Client: The target is chicken Centromere protein X: MEEREGGFRKETVERLLRLHFRDGRTRVNGDALLLMAELLKVFVREAAARAARQAQAEDLEKVDIEHVEKVLPQLLLDFV

The starting antibody Fv, numbered sequentially along each chain, is: VH: EVQLVQSGAEVKKPGASVKVSCKASGYTFLVYNMHWVRQAPGQGLEWIGGIKLFLGKAFYRRKFQGRVTMTADTSTSTVYMELSSLRSEDTAVYYCARYLLFATYADYWGQGTLVTVSS VL: DVQVTQSPSSLSASVGDRVTITCRSSESLYSEKYANGFSWYLHKPGKAPQLLIYEASKRESGVPDRFSGSGSGTDFTLTISSLQPEDFATYYCQQIRSRPITFGQGTKVEIK

Modelled complex:
């Protein structure tokens, strides 16, 4: 059963990373997978929070793709 | 469970340097940021700077630029702040504080390290 | 730099009193995308500061209901609805909208 704290499974993160390795023998350290999974979780949670505020400012109860699209550019700039 | 444990009090002479450590435990070290804040006797809180741990990138308040260096050792989950060319007005309690990745508030603070600068 | 002016600098109150502390920012701290980059901390001598309120009005986990934050833009308020013995401390507001991060000068809440 998948553990719930809004995280990404290590298997999912590993598969995504491996899609971009040119050498099929390249592997990802377990600690690196945990770090990547936590980073993605933090990023997605912030994106969701900002998108929800965007929808609320428009007096909407549902976050739509347009709300996410509005917040992503500044979110990415704040990340780096 | 989250803990930030700082090194002990220091007594220094003007012109010397001090290096304060902050050891983190109970969370994923690299996906948070660590900031440093100080409080001089009878004064309020003053932000010094911070480090984005996932980038290894430090940023400092301008008044400390050139005198402060913030570094991290990921193998020990420890952040360091070194302040050089110490003056008597640098006497303060120095705190490390964990800031969320997007830096909207400090949710956990270290216990503080008293640095006394006297001749 | 964004300055945050806190008032009063001190106050005396009795257990059970309603206490109100205000902060005013020199610039608006609101953004549709970020909400308010504004927080409140409690600080007792010899202890680490403790987060009470983040994003102007959200109570941190474990913080009692008697603490509430309000405000947006430039004017922010921390309210303690019924002061308790453990609430005698110095309170700081903080903005983090832009660097340098700045704190109010503090409000010392003392027993009357």

Consultant: Every structure and binding effect here is inferred by computation rather than measured.

Client: Rank heavy F54L + heavy L55F + light K33D + light F38L against the start: which should bind more strongly?

Consultant: The mutant is predicted to be far stronger, and becomes the best design so far. The start has no reliable placement on the target. Now heavy L54 rests against target L39 and F79, and heavy F55 against target F79 and V80. Light D33 forms a salt bridge with target R50, which lysine might have repelled, while light L38 makes no lasting contact. No single change can take the credit.

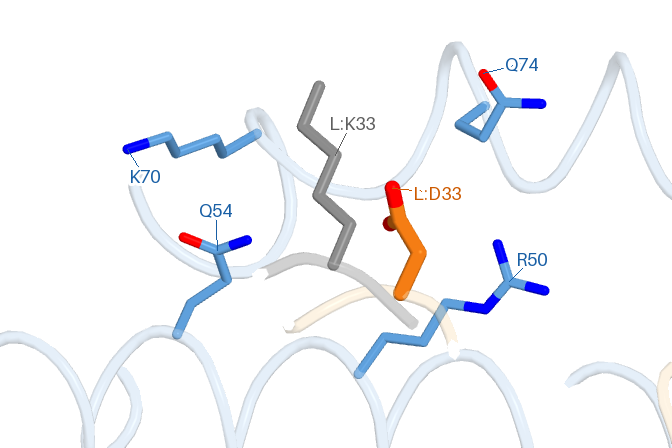
Light K33D beside target R50, Q54, K70 and Q74, with the old side chain gray, the new one orange and target residues blue. The close-ups each come from a single predicted structure, whose polar contacts are dashed; the discussion ignores those that don't recur across predictions.

Client: Could light Y30W + light E32T cost the binder some grip?

Consultant: No, the predicted grip stays about the same, and neither change is kept. Light 30 trades a glancing touch on target R53 for one on A57. Light T32 gives up packing against target R53, Q54 and A57, but retains the backbone hydrogen bond to R53.

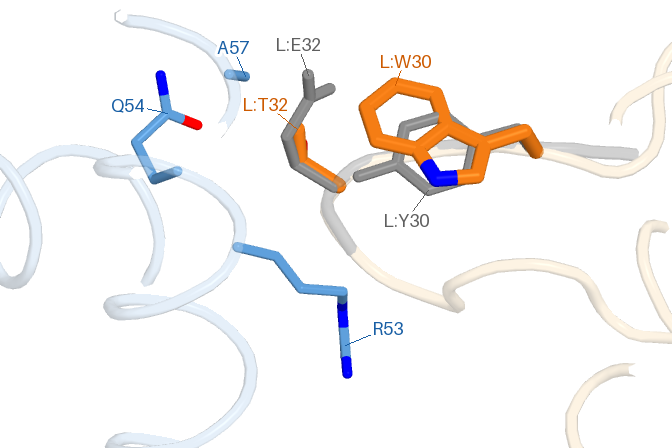
Light Y30W + light E32T with target R53, Q54 and A57.

Client: Is light E32I + light R99K predicted to strengthen or weaken binding?

Consultant: It is predicted to strengthen it, so both changes carry forward. Light I32 keeps the backbone bond to target R53 and lies against R53 and Q54, though no longer A57. Light 99 has no steady partner before or after. These contacts don't explain the gain.

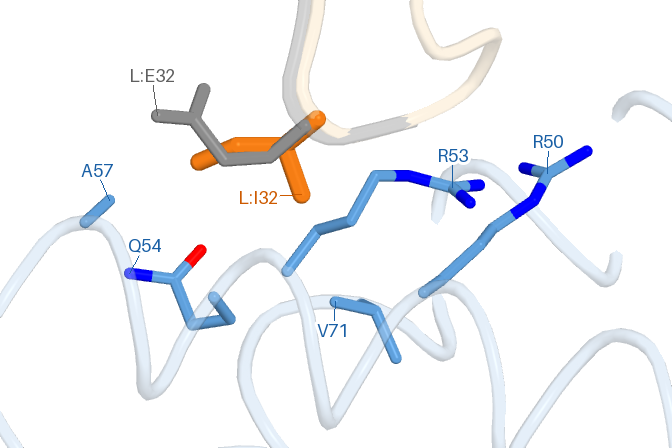
Light E32I among target R50, R53, Q54, A57 and V71.

Client: Tell me if heavy T28W compromises binding.

Consultant: No, predicted binding is intact but no better, so threonine stays. Tryptophan extends the contact from target L35 to D31, L34 and E38 as well. Meanwhile heavy L30 leaves target L35 and heavy L54 leaves target L39, perhaps offsetting the added surface.

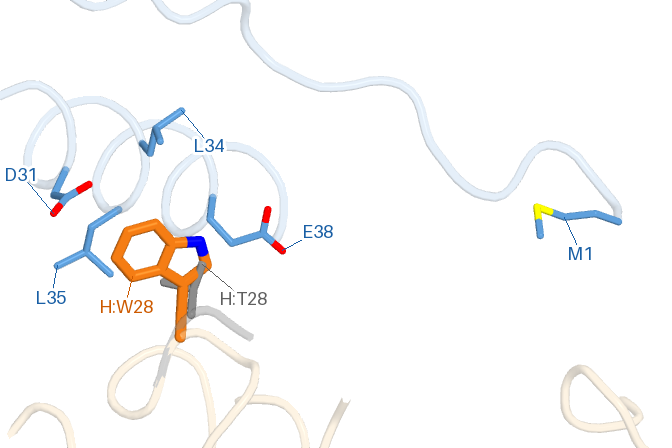
Heavy T28W with target M1, D31, L34, L35 and E38.

Client: Could you check whether heavy T28I + light D33N + light A35G + light K58N gives the target a stronger partner?

Consultant: The prediction is an equivalent partner, which isn't adopted. Heavy I28 adds target L34 and E38. Light N33 replaces the salt bridge to target R50 with a hydrogen bond, suggesting that a neutral polar group can serve there. Light G35, lacking alanine's methyl, only grazes target R53, and light Y34 loses target D78. Light 58 stays unengaged.

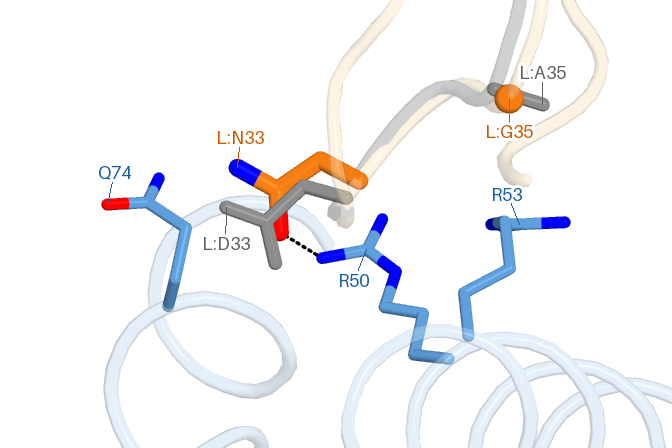
Light D33N + light A35G near target R50, R53 and Q74.

Client: How's binding affected by light I32Y + light D33T?

Consultant: Negatively, in the prediction, so both are dropped. Light Y32 packs against target A57 instead of R53 and Q54. Light T33 still touches target R50, but without the salt bridge or backbone bond to it, and leaves target Q74. Heavy K52 also loses its bond to the target D78 backbone and its packing on V80. Either change could be responsible.

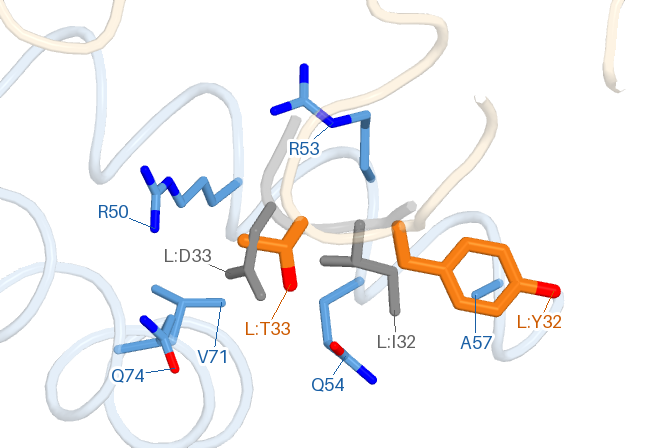
Light I32Y + light D33T with target R50, R53, Q54, A57 and Q74.

Client: Which should bind more strongly, heavy L53V + light D33N + light G37A + light E60A or the best design so far?

Consultant: Neither; they are predicted to be equivalent, and the design stays as it is. Light N33 again hydrogen-bonds to target R50, here preserving both backbone bonds, so the negative charge seems dispensable. The other changed positions have no stable target contact in either form.

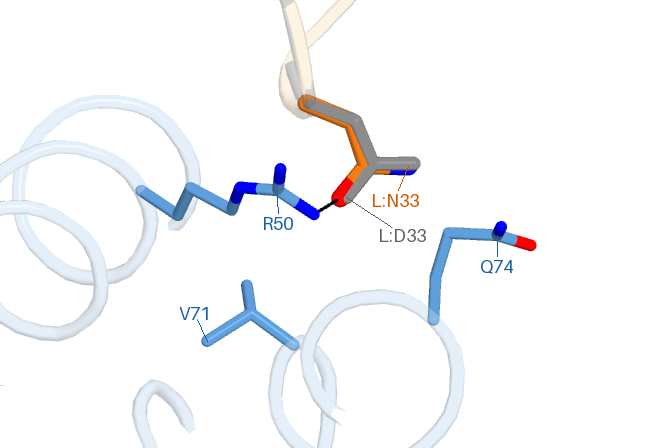
Light D33N beside target R50, V71 and Q74.

Client: Could heavy V31H + heavy L54F + heavy F55Y + light I32D loosen the grip?

Consultant: Yes, the predicted grip loosens greatly, and the mutant is set aside. Beforehand, heavy V31, L54 and F55 together cover target E38, L39, F79 and V80, while light I32 meets target R53 and Q54. Bulkier or more polar residues may fit that mostly hydrophobic heavy-chain site poorly, but the mutant can't be placed reliably enough to tell.

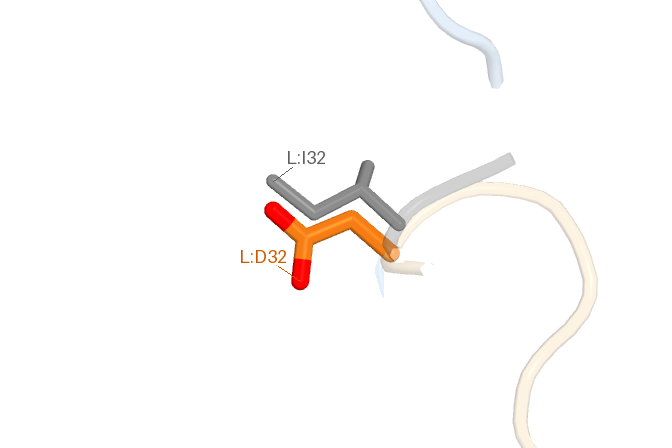
Light I32D, with the old binder laid onto the new pose and no target residue near enough to draw.

Client: Would heavy Y27V + light I32L be expected to strengthen or weaken binding?

Consultant: It is expected to weaken it, so neither stays. Heavy 27 goes from brushing target M1 to lying against D31 and L34, and light L32 swaps target Q54 for A57. Elsewhere, heavy K52 loses its target D78 bond and V80 packing, and heavy L54 leaves target L39. Those losses may outweigh the new contacts.

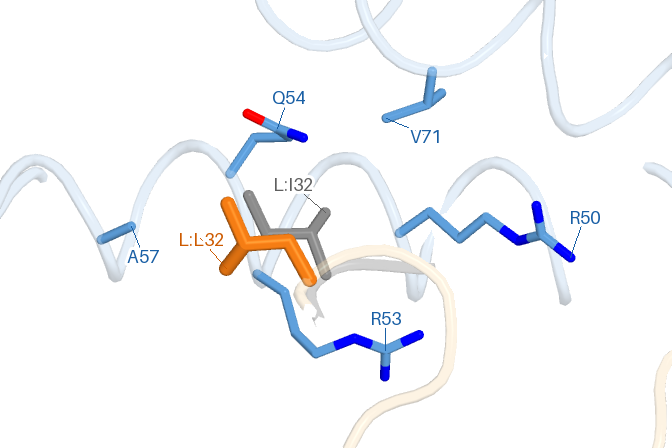
Light I32L among target R50, R53, Q54, A57 and V71.

Client: Tell me whether heavy F55Y + light D33E compromises binding.

Consultant: Yes, modelled binding is compromised, and the pair is rejected. Heavy Y55 gains a hydrogen bond to the target V80 backbone but loses the aromatic neighbour, target F79. Light E33 still touches target R50 and Q74, without aspartate's salt bridge or backbone bonds. This mutant alone can't separate the two effects.

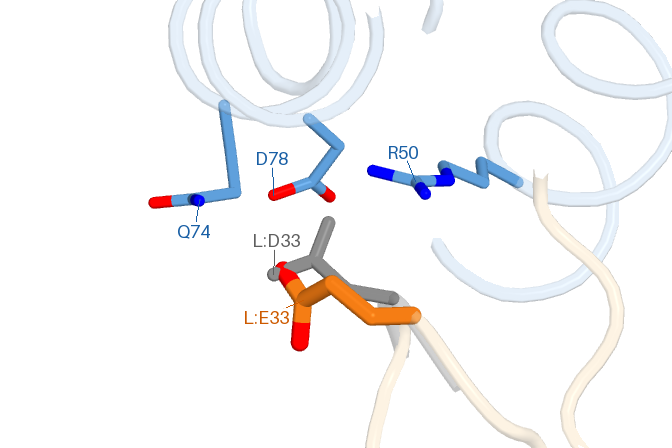
Light D33E with target R50, Q74 and D78.

Client: Can you check whether heavy Y27V + light S31E makes a stronger partner than the best design so far?

Consultant: It makes a weaker one by prediction, and isn't kept. Heavy V27 again meets target D31 and L34, while light 31 loses its faint touch on target R53. The light D33 salt bridge goes, as does packing by heavy K52 on target V80 and heavy L54 on target L39. Both mutants carrying heavy Y27V fare worse, which casts suspicion on it without isolating it.

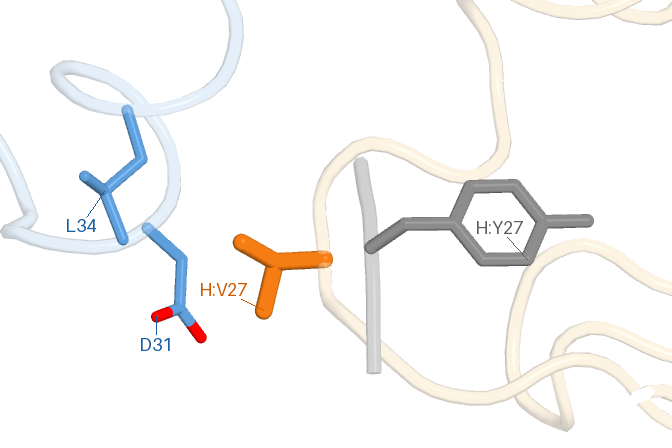
Heavy Y27V near target D31 and L34, with the old binder laid onto the new pose.

Client: How's binding affected by light D33E alone?

Consultant: It isn't, really, according to the prediction, so aspartate remains. The longer glutamate keeps packing against target R50 and Q74 but forfeits the salt bridge and backbone bonds, and light Y34 loses target D78. Since that is tolerated, heavy F55Y is the likelier cause of the earlier pair's decline, perhaps through losing target F79.

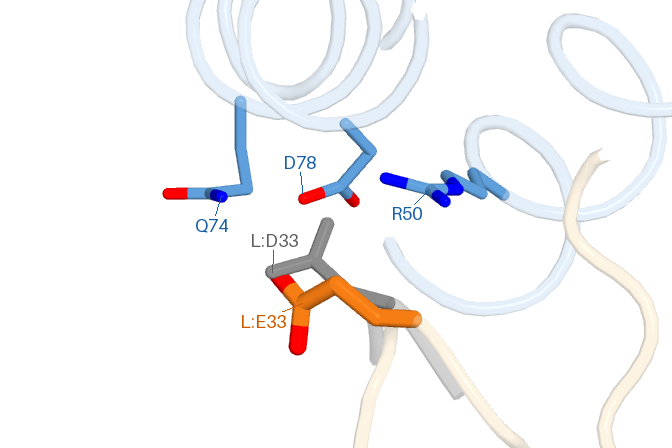
Light D33E beside target R50, Q74 and D78.

Client: Rank light D33Q against the best design so far.

Consultant: Their computed binding looks equivalent, so the change isn't taken up. Glutamine keeps both backbone bonds, hydrogen-bonds to target R50 and also reaches target V71, while light Y34 gains a bond to target Q74. Once more, an amide seems able to stand in for the acid.

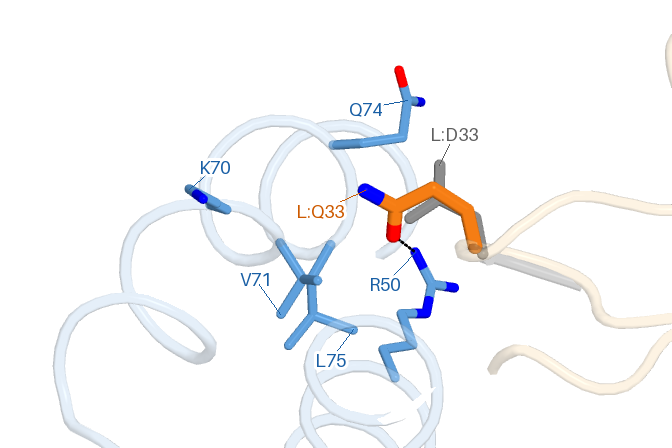
Light D33Q with target R50, K70, V71, Q74 and L75.

Client: Might light I96G cost some grip?

Consultant: No, the predicted grip tightens, and this becomes the best design so far. Light 96, in CDR-L3, has no persistent target contact as either residue, and the only gain is heavy T28 against target E38. Removing a branched side chain might let nearby loops settle differently, but the contacts don't establish why it helps.

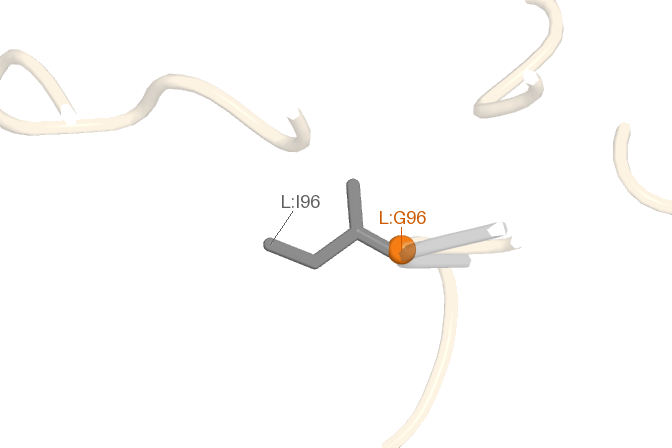
Light I96G, with no target residue close enough to draw.

Client: Is heavy T28E + heavy L30S + heavy K57E + heavy F102K predicted to strengthen or weaken binding?

Consultant: It is predicted to weaken it severely, so all are discarded. Heavy F102, in CDR-H3, nestles among target V42, F43, E46, L75, D78 and F79, whereas lysine retains only D78. Heavy L54 and F55 lose target F79 too. Heavy E28 trades target L35 for L34, heavy S30 merely skims L35, and heavy 57 stays marginal. Putting a charge in a largely hydrophobic site is a plausible cause, though it isn't isolated.

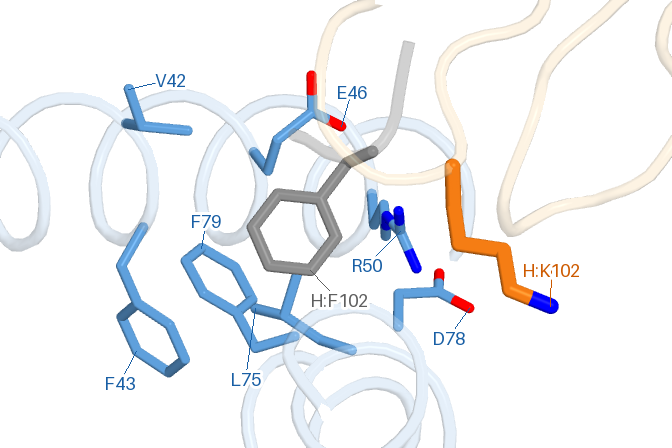
Heavy F102K among target V42, F43, E46, R50, L75, D78 and F79.

Client: Tell me if heavy T28W + heavy K57M + light I32E + light D33R compromises binding.

Consultant: Yes, predicted binding is badly compromised, and nothing carries forward. Light R33 finds a salt bridge with target D78 but brings positive charge close to target R50, so repulsion may contribute. Light E32 loses packing on target R53, heavy W28 spreads out as before, and heavy M57 hardly reaches target V80. Heavy K52, L54 and L100 also lose contacts, so the blame may be shared.

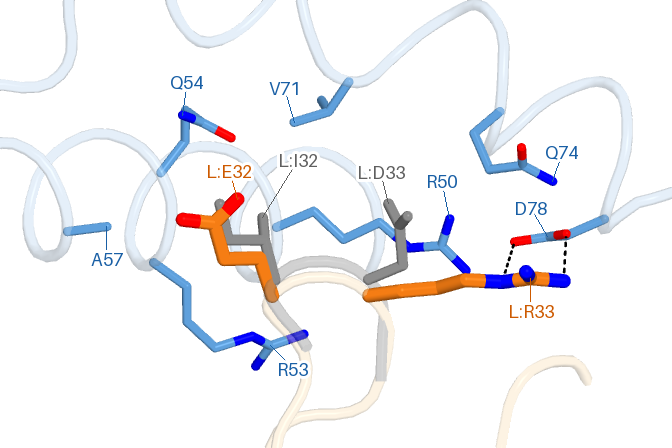
Light I32E + light D33R with target R50, R53, Q54, Q74 and D78.

Client: How's binding affected by heavy L53P?

Consultant: Hardly at all in the prediction, and leucine stays. Neither residue holds onto the target from this CDR-H2 position. Heavy T28 slips off target E38 and heavy L54 off target L39, apparently at little cost.

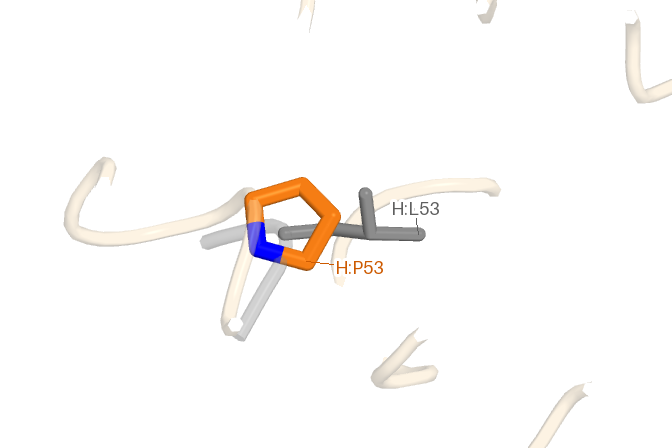
Heavy L53P, with no target residue near enough to show.

Client: Which design is best overall?

Consultant: The one carrying heavy F54L + heavy L55F + light E32I + light K33D + light F38L + light I96G + light R99K. It is predicted to bind far better than the start, with moderate confidence in its interface.

Its sequence is: VH: EVQLVQSGAEVKKPGASVKVSCKASGYTFLVYNMHWVRQAPGQGLEWIGGIKLLFGKAFYRRKFQGRVTMTADTSTSTVYMELSSLRSEDTAVYYCARYLLFATYADYWGQGTLVTVSS VL: DVQVTQSPSSLSASVGDRVTITCRSSESLYSIDYANGLSWYLHKPGKAPQLLIYEASKRESGVPDRFSGSGSGTDFTLTISSLQPEDFATYYCQQGRSKPITFGQGTKVEIK

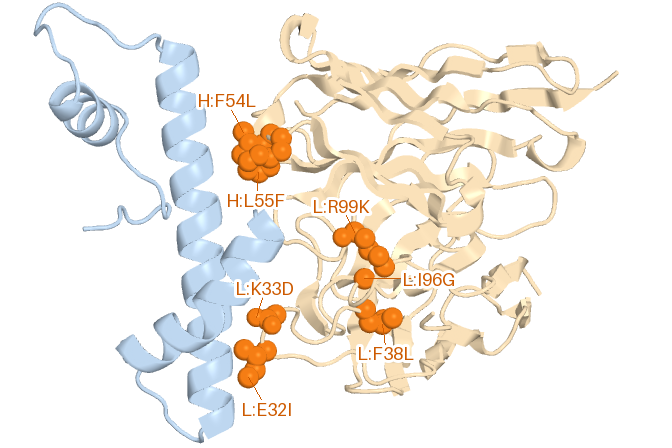
The whole final complex, with the target pale blue, the binder pale orange and side chains that differ from the start as orange spheres.

Client: What does this target want from a binder?

Consultant: The predictions favor a hydrophobic centre around target L39, V42, F43, L75, F79 and V80, covered by phenylalanines at heavy 55 and 102 and leucines at heavy 54, 100 and 101. Alongside, heavy K52 bonds to the backbone of target D78 and V80, and heavy T28, L30 and V31 line the target helix at L35, E38 and L39. Extra bulk at heavy 28 brings no evident gain.

In CDR-L1, they favor isoleucine at light 32 against target R53 and Q54, and an acid or amide at light 33 facing target R50. Light Y34 and A35 add contacts with target D78 and R53. Away from direct contact, they prefer glycine to isoleucine at light 96.

They argue against positive charge at light 33 or heavy 102, tyrosine at heavy 55 and possibly valine at heavy 27, though those warnings rest on mutants with several changes.